# Shaping a minibinder against an acyl dehydratase

Let's begin with the surface our binder covers: neighboring strands and their adjoining loops on an acyl dehydratase from Rhodobacterales. Valine, leucine and alanine offer hydrophobic footholds here, among acidic and basic side chains. The binder is a helical protein of 75 residues. Every structure and binding outcome we discuss is computed, and none has been tested experimentally.

Target sequence: MLAESLASLDRRVSDWVAVGADRVRGFADTTEDWQFIHLDPERAAETPFGGAIAHGFLTLSLLAPMSDSALVGVFPEAAQRVNYGFDHIRFVAPVPVGARLRAVFLVAEVEEGEGWIDVHWDVTVEIEGANRPALVAQWIVRVYLVGESEGERNEDE

Starting binder: SMVYDEFKKVVDEALKKNGKADYEKIVDKYKKKGLSKDEIFDILHERLQSLRAQGLMKKDPKSKFVQSAIDYAFE

Computed backbone of the complex, before any changes:
């Protein structure tokens, strides 16, 4: 049963993802967060950060692709995974522009409902070569096991 | 540091007692001894990851102790 296999799932680790200047600029343009600490290396070097850093929300948004690579083979192909929420998020260390990130996933809780499973992930986003993570979070992902997506069959039935 | 290592031992002792310890007093004591919030977090988060690797989920008393200590440290 999927819930039982998830409850005993070993630690999963994502591929590395590079957070380069082009990605940071694109995120800034999309989110309208053009603060100099993200985009101006010379000015950023004069701050306590010592250089340009990625947006914390950019790091958080990368959980999506990092979960894809970390969780290959964990879910049936038909399962639809939906962002359901977070119990907490803590931005721990700044992410230098140009760094590589990966996420470590450990199961904190598995809850079952009719046609769905909520997985509570303890997620740690590591910075390559650093002692402290970029962020830690408890991420709740809802998994629908049979075409019960809200977007397709709307509750009007 | 010596204080950093002392905190590790105190946390591990609390976990040996199945999380039956006063996390508020422990955190307050080690803040007064000079550990930063970051240092306290680093030790506690490492322990949380270890508990998860043992299959101890968030309702486990040890997990609750560690998570409560983290939350308290940042209040």
């Amino acid at each position: 049963m999927l819930a039982e296999s998830l409850a005993s799932l070993d630690r999963r680790v994502s591929d590395w993802v590079a957070v380069g200047a082009d990605r940071v600029r694109g995120f800034a343009d999309t989110t309208e967060d053009w603060q100099f600490i993200h985009l101006d290396p010379e000015r950023a070097a004069e701050t306590p950060f010592g250089g340009a850093i990625a947006h914390g929300f950019l790091t958080l948004s990368l959980l999506a692709p990092m979960s894809d690579s970390a969780l290959v083979g964990v879910f049936p192909e038909a399962a639809q995974r939906v962002n359901y929420g977070f119990d907490h998020i803590r931005f721990v260390a700044p992410v230098p522009v140009g760094a590589r990130l990966r996420a470590v996933f450990l199961v904190a809780e598995v809850e079952e409902g009719e046609g769905w499973i909520d997985v509570h992930w303890d997620v740690t986003v590591e910075i390559e070569g650093a002692n402290r993570p970029a962020l830690v979070a408890q991420w709740i992902v809802r998994v629908y096991l049979v075409g019960e997506s809200e977007g397709e069959r709307n509750e009007d039935e | 540091s010596m204080v950093y290592d002392e905190f590790k031992k105190v946390v591990d002792e609390a976990l040996k007692k199945n999380g039956k310890a006063d996390y508020e007093k422990i955190v307050d004591k080690y803040k007064k001894k000079g550990l930063s919030k970051d240092e306290i977090f680093d030790i506690l988060h490492e322990r949380l990851q270890s508990l998860r690797a043992q299959g101890l989920m968030k309702k486990d008393p040890k997990s609750k102790f560690v998570q409560s200590a983290i939350d308290y440290a940042f209040e």

The binder's third helix lies across the strands, making salt bridges to target Arg132 and Asp122. The following loop meets target Ala108, and the fourth helix reaches target Arg90. We compare each mutant with the best design so far, which I'll call the template. All swaps are in the binder, and they carry forward only when a mutant improves on the template.

## 1. p.Phe41Tyr and p.Phe74Tyr

Phe41, in the binder's third helix, rests against target Arg90, Val92 and Val136, while Phe74, in its fourth, also meets Arg90. With tyrosine at both positions, the binder is predicted to stick far worse than the template. It has no reliable placement. Burying a hydroxyl may be costly, but we cannot separate the swaps.

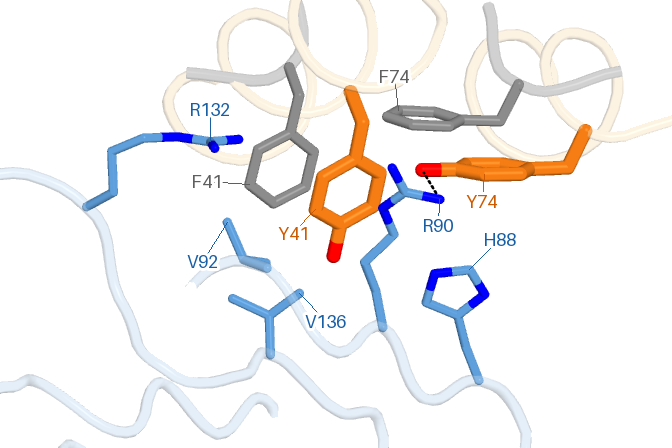
The swaps p.Phe41Tyr and p.Phe74Tyr, with old side chains gray, new ones orange, and target His88, Arg90, Val92, Arg132 and Val136 blue. The close-ups each come from a single predicted structure, whose polar contacts are dashed; some don't hold up in repeat predictions, and the text doesn't count them.

## 2. p.Leu48Lys

Binder Leu48, in the third helix, makes no lasting target contact. The computed effect of p.Leu48Lys on binding is detrimental. The docking becomes uncertain. In this template, binder Arg52 already pairs with target Asp122, so another positive charge nearby may be unwelcome.

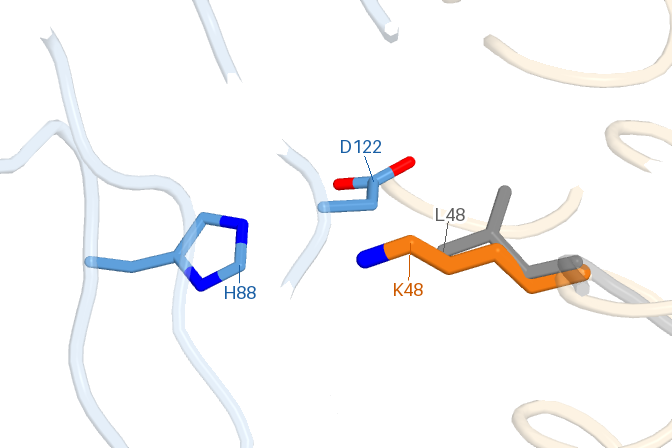
The swap p.Leu48Lys beside target His88 and Asp122.

## 3. p.Ala53Leu and p.Phe74Leu

Ala53, in the binder's third helix, grazes target Leu106, and binder Phe74 leans on target Arg90. Making both leucine seems to leave predicted affinity intact, so the template stays. Leu53 lies against target Arg11 and Leu106, and Leu74 keeps the Arg90 contact. Position 74 may not need a ring, though the swaps could offset each other.

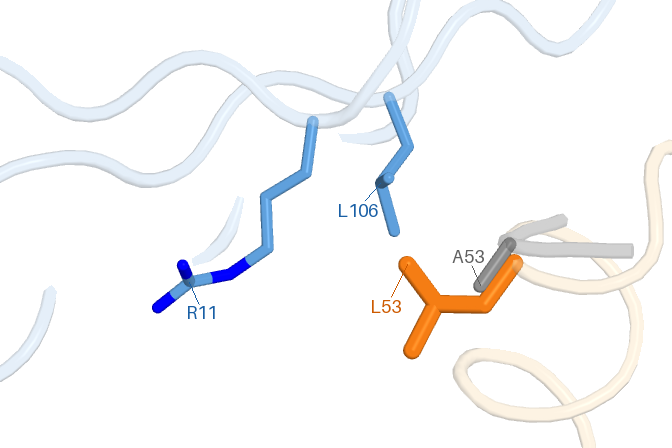
The swap p.Ala53Leu with target Arg11 and Leu106.

## 4. p.Asp38Lys

Binder Asp38, early in the third helix, sits against target Arg132 in a salt bridge. The binder bearing p.Asp38Lys is predicted to underperform the template badly. No dependable complex emerges, plausibly because lysine turns attraction into repulsion.

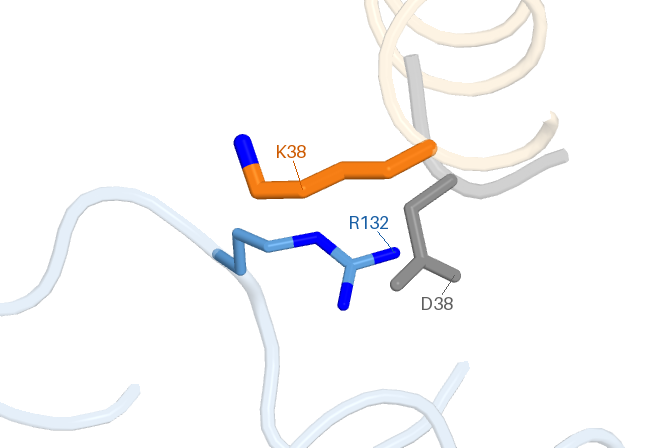
The swap p.Asp38Lys near target Arg132.

## 5. p.Lys59Asn

In the binder's loop, Lys59 only brushes target Glu109. We put in asparagine, and the binder is expected to bind about as before. Asn59 has no persistent contact, which suggests that the light touch contributes little.

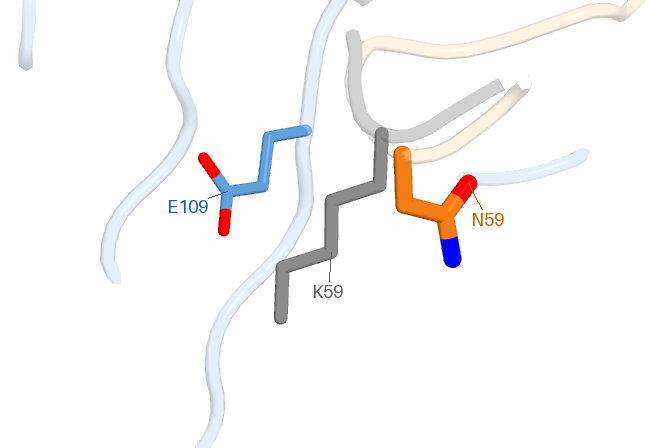
The swap p.Lys59Asn beside target Glu109.

## 6. p.Arg52Tyr

From the third helix, binder Arg52 covers target Leu106, Ala108 and Asp122, forming a salt bridge with the aspartate. Once p.Arg52Tyr is introduced, the modelled interaction strengthens, and this mutant becomes the template. Tyrosine covers the same residues without the bridge. A broad, rigid ring probably suits this partly hydrophobic patch better than a flexible, charged chain.

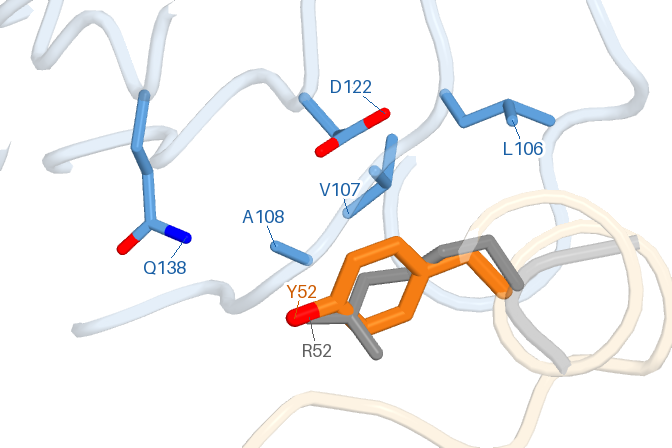
The swap p.Arg52Tyr among target Leu106, Val107, Ala108, Asp122 and Gln138.

## 7. p.Asp42Glu

Binder Asp42, in the third helix, pairs its charge with target Arg132. With glutamate here, the binder is predicted to stick worse than the template. The bridge disappears, and binder Asp38 also loses its packing against Arg132. Since the charge is unchanged, the extra methylene probably upsets the geometry.

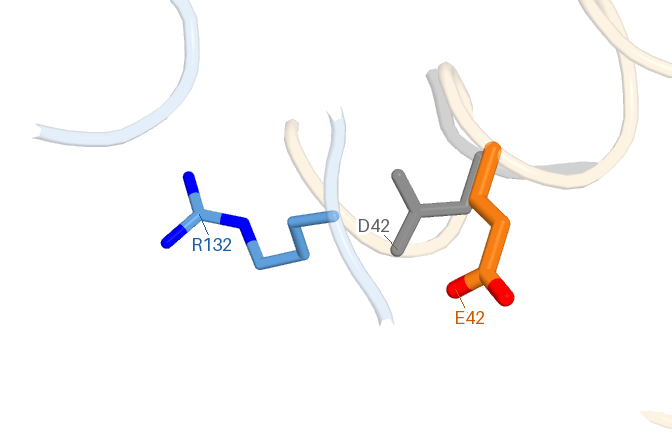
The swap p.Asp42Glu with target Arg132.

## 8. p.Glu75Gln

Glu75 ends the binder chain and has no stable target partner. The computed effect of p.Glu75Gln is neutral, and the template stands. Glutamine finds no partner either, although binder Phe41 picks up contact with target Arg90. This side chain's charge appears dispensable here.

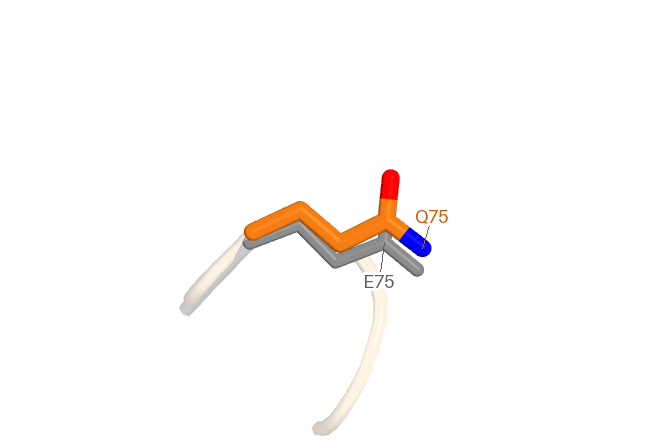
The swap p.Glu75Gln, with no target residue close enough to draw.

## 9. p.Lys59Phe

In the current template, the binder's loop residue Lys59 forms a salt bridge with target Glu109. Swapping in phenylalanine seems to diminish predicted affinity sharply. The binder's position becomes unclear. Since asparagine is tolerated in the earlier template, a bulky hydrophobic ring in this loop may be more to blame than the lost charge.

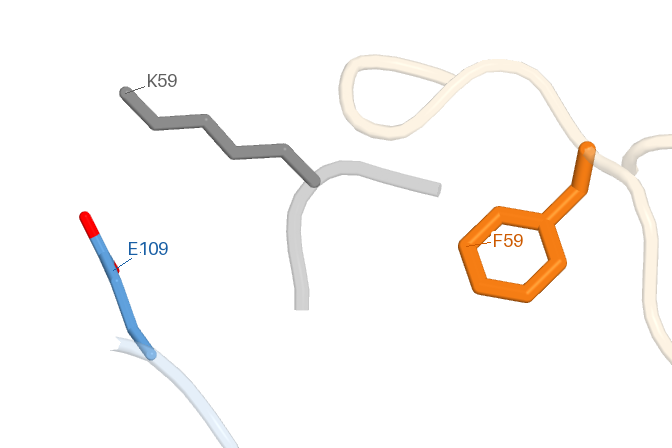
The swap p.Lys59Phe, laid onto the earlier design's pose, near target Glu109.

## 10. p.Phe74Gln

We return to binder Phe74, resting on target Arg90. The binder bearing p.Phe74Gln is expected to fall far short of the template. We get no trustworthy bound arrangement. Arginine offers a hydrocarbon stem as well as a charged tip, and polar glutamine may cover that stem less well than phenylalanine or leucine.

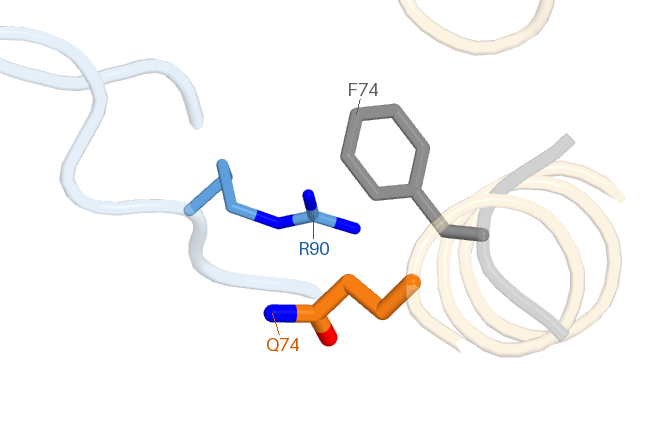
The swap p.Phe74Gln beside target Arg90.

## 11. p.Phe41Arg and p.Gln49Glu

Binder Phe41 touches target Val92 and Val136. Along the same helix, Gln49 meets target Leu106 and hydrogen-bonds to target Thr124. We make both swaps, and the binder is now predicted to bind far less readily. Its placement is unresolved. Either new charge could be costly beside hydrophobic side chains.

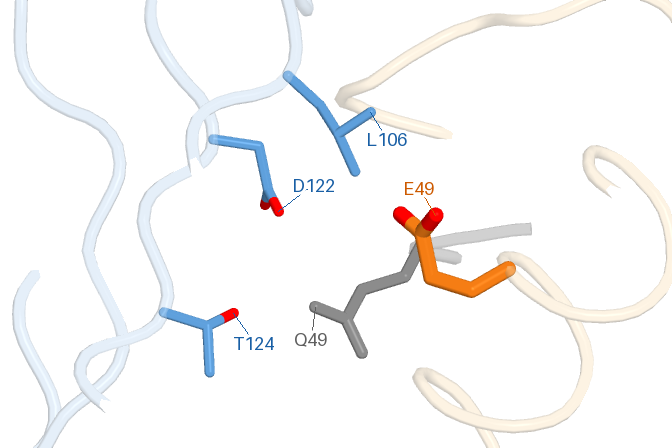
The swap p.Gln49Glu, laid onto the earlier design's pose, with target Leu106, Asp122 and Thr124.

## 12. p.Ala53Lys and p.Phe74Tyr

Binder Ala53 skims target Leu106, while binder Phe74 lies on target Arg90. Once p.Ala53Lys and p.Phe74Tyr are introduced, the modelled interaction weakens. There are no reliable contacts to read. Tyr74 also appears in our first mutant, which makes its hydroxyl a suspect, but neither mutant isolates it.

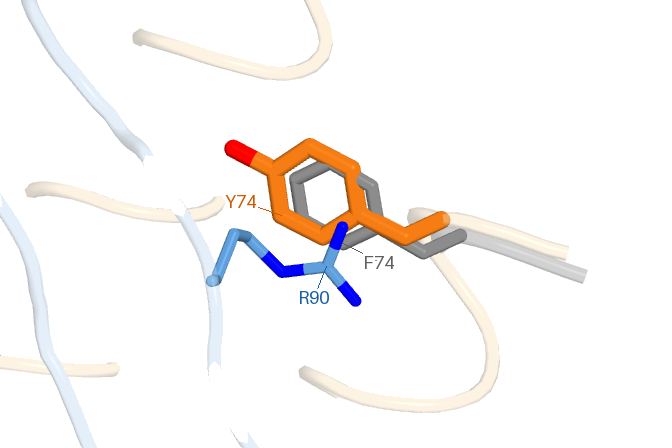
The swap p.Phe74Tyr with target Arg90.

## 13. p.Gln67Phe

Gln67, in the binder's fourth helix, just reaches target His88. The binder bearing p.Gln67Phe is predicted to hold on less well than the template. It settles into no convincing orientation. Perhaps phenylalanine gives up the ability to hydrogen-bond without adding enough packing in return.

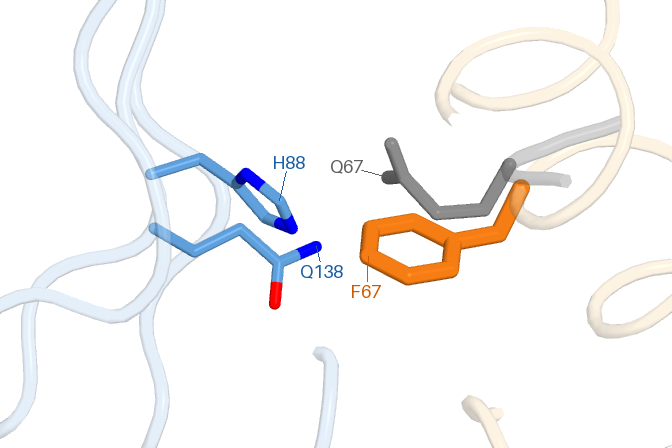
The swap p.Gln67Phe near target His88 and Gln138.

## 14. p.Asp38Glu and p.Leu48Lys

Binder Asp38 has its salt bridge to target Arg132, and binder Leu48 now lightly touches target Asp122. The computed effect of p.Asp38Glu with p.Leu48Lys is favorable, and both enter the template.

Glu38 rests on Arg132 without the bridge, while Lys48 lies against Asp122 and bridges to it. Binder Phe41 and Asp42 gain packing against target Pro133 and Arg132, respectively. Why does Lys48 fare differently this time? Replacing Arg52 may have freed Asp122 for a new partner, though Glu38 could also account for the gain.

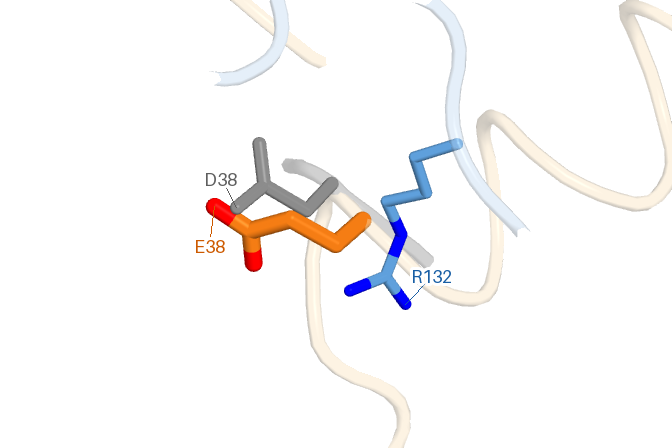
The swap p.Asp38Glu beside target Arg132.

## 15. p.Gln67Trp

Binder Gln67 still makes only glancing contact with target His88. Swapping in tryptophan seems to enhance predicted affinity, and we carry it forward. Trp67 spreads over target His88, Val136, Ala137 and Gln138 and hydrogen-bonds to target Asp122. Compared with phenylalanine, it offers a larger surface and an NH donor, which probably explains the difference.

Elsewhere, binder Asp71 gains a hydrogen bond to target His88 and a salt bridge to target Arg90, and binder Lys58 settles against target His120. Binder His45 loses its hydrogen bond to target Thr124, and binder Met57 leaves target Glu109.

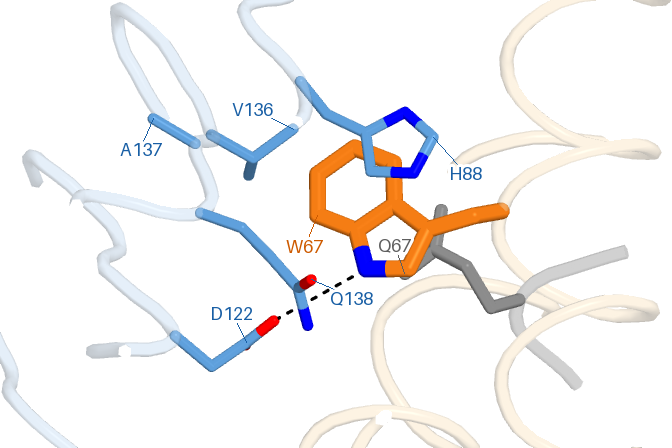
The swap p.Gln67Trp among target His88, Asp122, Val136, Ala137 and Gln138.

## 16. p.Glu38Asp and p.Glu75Gln

Binder Glu38 leans on target Arg132, while binder Glu75 remains unengaged. The binder bearing both swaps is predicted to underperform the template by a wide margin. Yet Asp38 regains its salt bridge, and binder Met57 returns to target Glu109, so the contacts don't explain the loss. The earlier neutral result for p.Glu75Gln points toward position 38, without proving it.

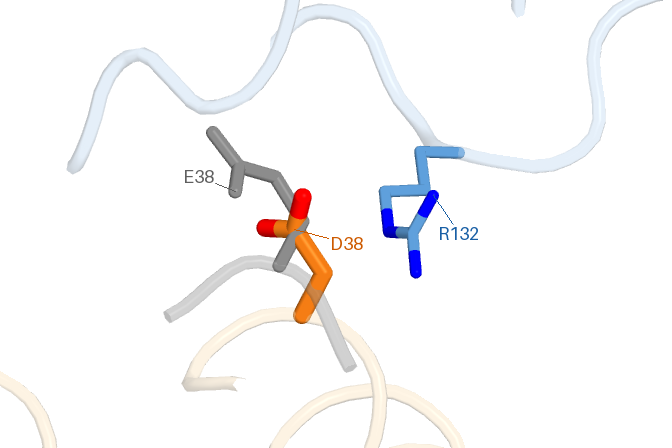
The swap p.Glu38Asp with target Arg132.

## 17. p.Leu56Ala

Leu56, in the binder's loop, grazes target Val107 and Ala108. We trim it to alanine, and the binder is now expected to bind more readily, giving us a new template. Ala56 grazes the same residues, and binder Lys59 loses its bridge to target Glu109. Nothing in these contacts accounts for the gain.

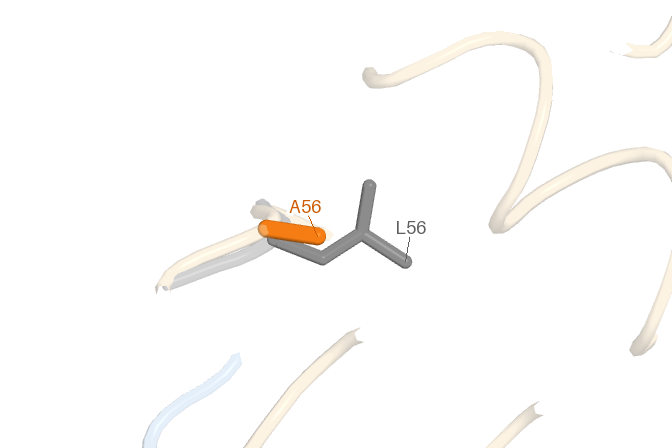
The swap p.Leu56Ala, with no target residue near enough to draw.

## 18. p.Phe41Gln

Binder Phe41 now nestles against target Val92, Pro133 and Val136. Once p.Phe41Gln is introduced, the modelled interaction weakens greatly. No clear binding mode remains. A smaller, polar amide is presumably a poor match for this hydrophobic patch.

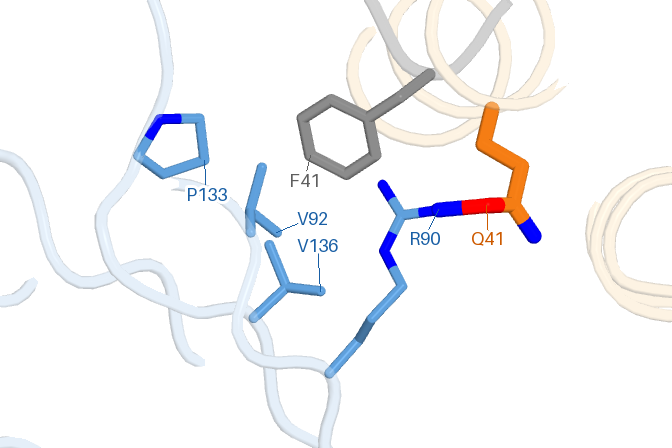
The swap p.Phe41Gln near target Arg90, Val92, Pro133 and Val136.

## 19. p.Phe41Tyr

Here binder Phe41, on that same patch, keeps its ring and gains a hydroxyl. The binder bearing p.Phe41Tyr is predicted to stick far worse than the template. It cannot be placed with confidence. This time the swap stands alone, suggesting that the patch lacks either room or a partner for the hydroxyl.

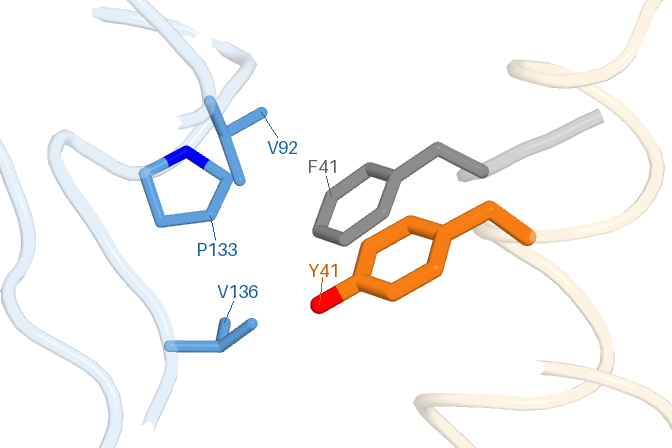
The swap p.Phe41Tyr with target Val92, Pro133 and Val136.

## What this target wants

Our best design is mutant 17, carrying p.Asp38Glu, p.Leu48Lys, p.Arg52Tyr, p.Leu56Ala and p.Gln67Trp. It is predicted to bind far better than the starting binder, with a confidently modelled interface.

Final binder: SMVYDEFKKVVDEALKKNGKADYEKIVDKYKKKGLSKEEIFDILHERKQSLYAQGAMKKDPKSKFVWSAIDYAFE

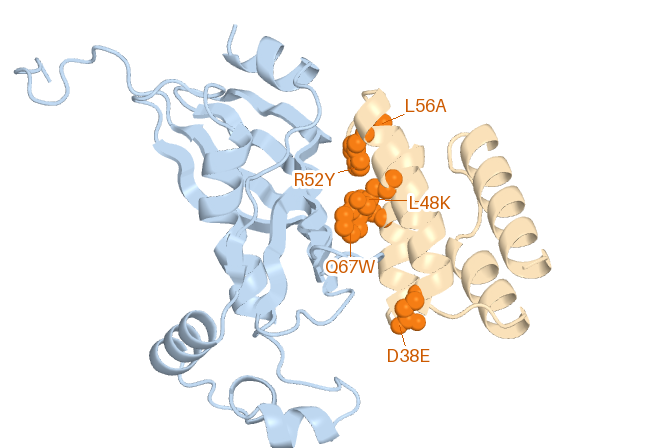
The whole final complex, with the target pale blue, the binder pale orange and side chains that differ from the start as orange spheres.

So what should we take home? The predictions favor particular aromatics at particular binder positions: Phe41 on the target's valine and proline patch, Tyr52 over target Leu106 and Ala108, and Trp67 across the strands. Position 74 appears to need a hydrophobic side chain against target Arg90.

Around these, the predictions favor well-placed charges: binder Asp42 and Glu38 at target Arg132, and binder Lys48 at target Asp122, at least alongside Glu38 and Tyr52. Alanine is preferred over leucine at binder position 56. The final model also ties binder Gln49 to target Thr124, binder Lys58 to target Asp87, His120 and the Ala108 backbone, and binder Asp71 to target His88 and Arg90, though no mutant isolates their contributions.

The predictions argue against polar groups at binder position 41, glutamine at 74, lysine at 38, a longer acid at 42, and phenylalanine at 59 or 67. They also caution against judging a design by its salt bridges alone, because on this surface a side chain's shape and reach appear to matter as much as its charge.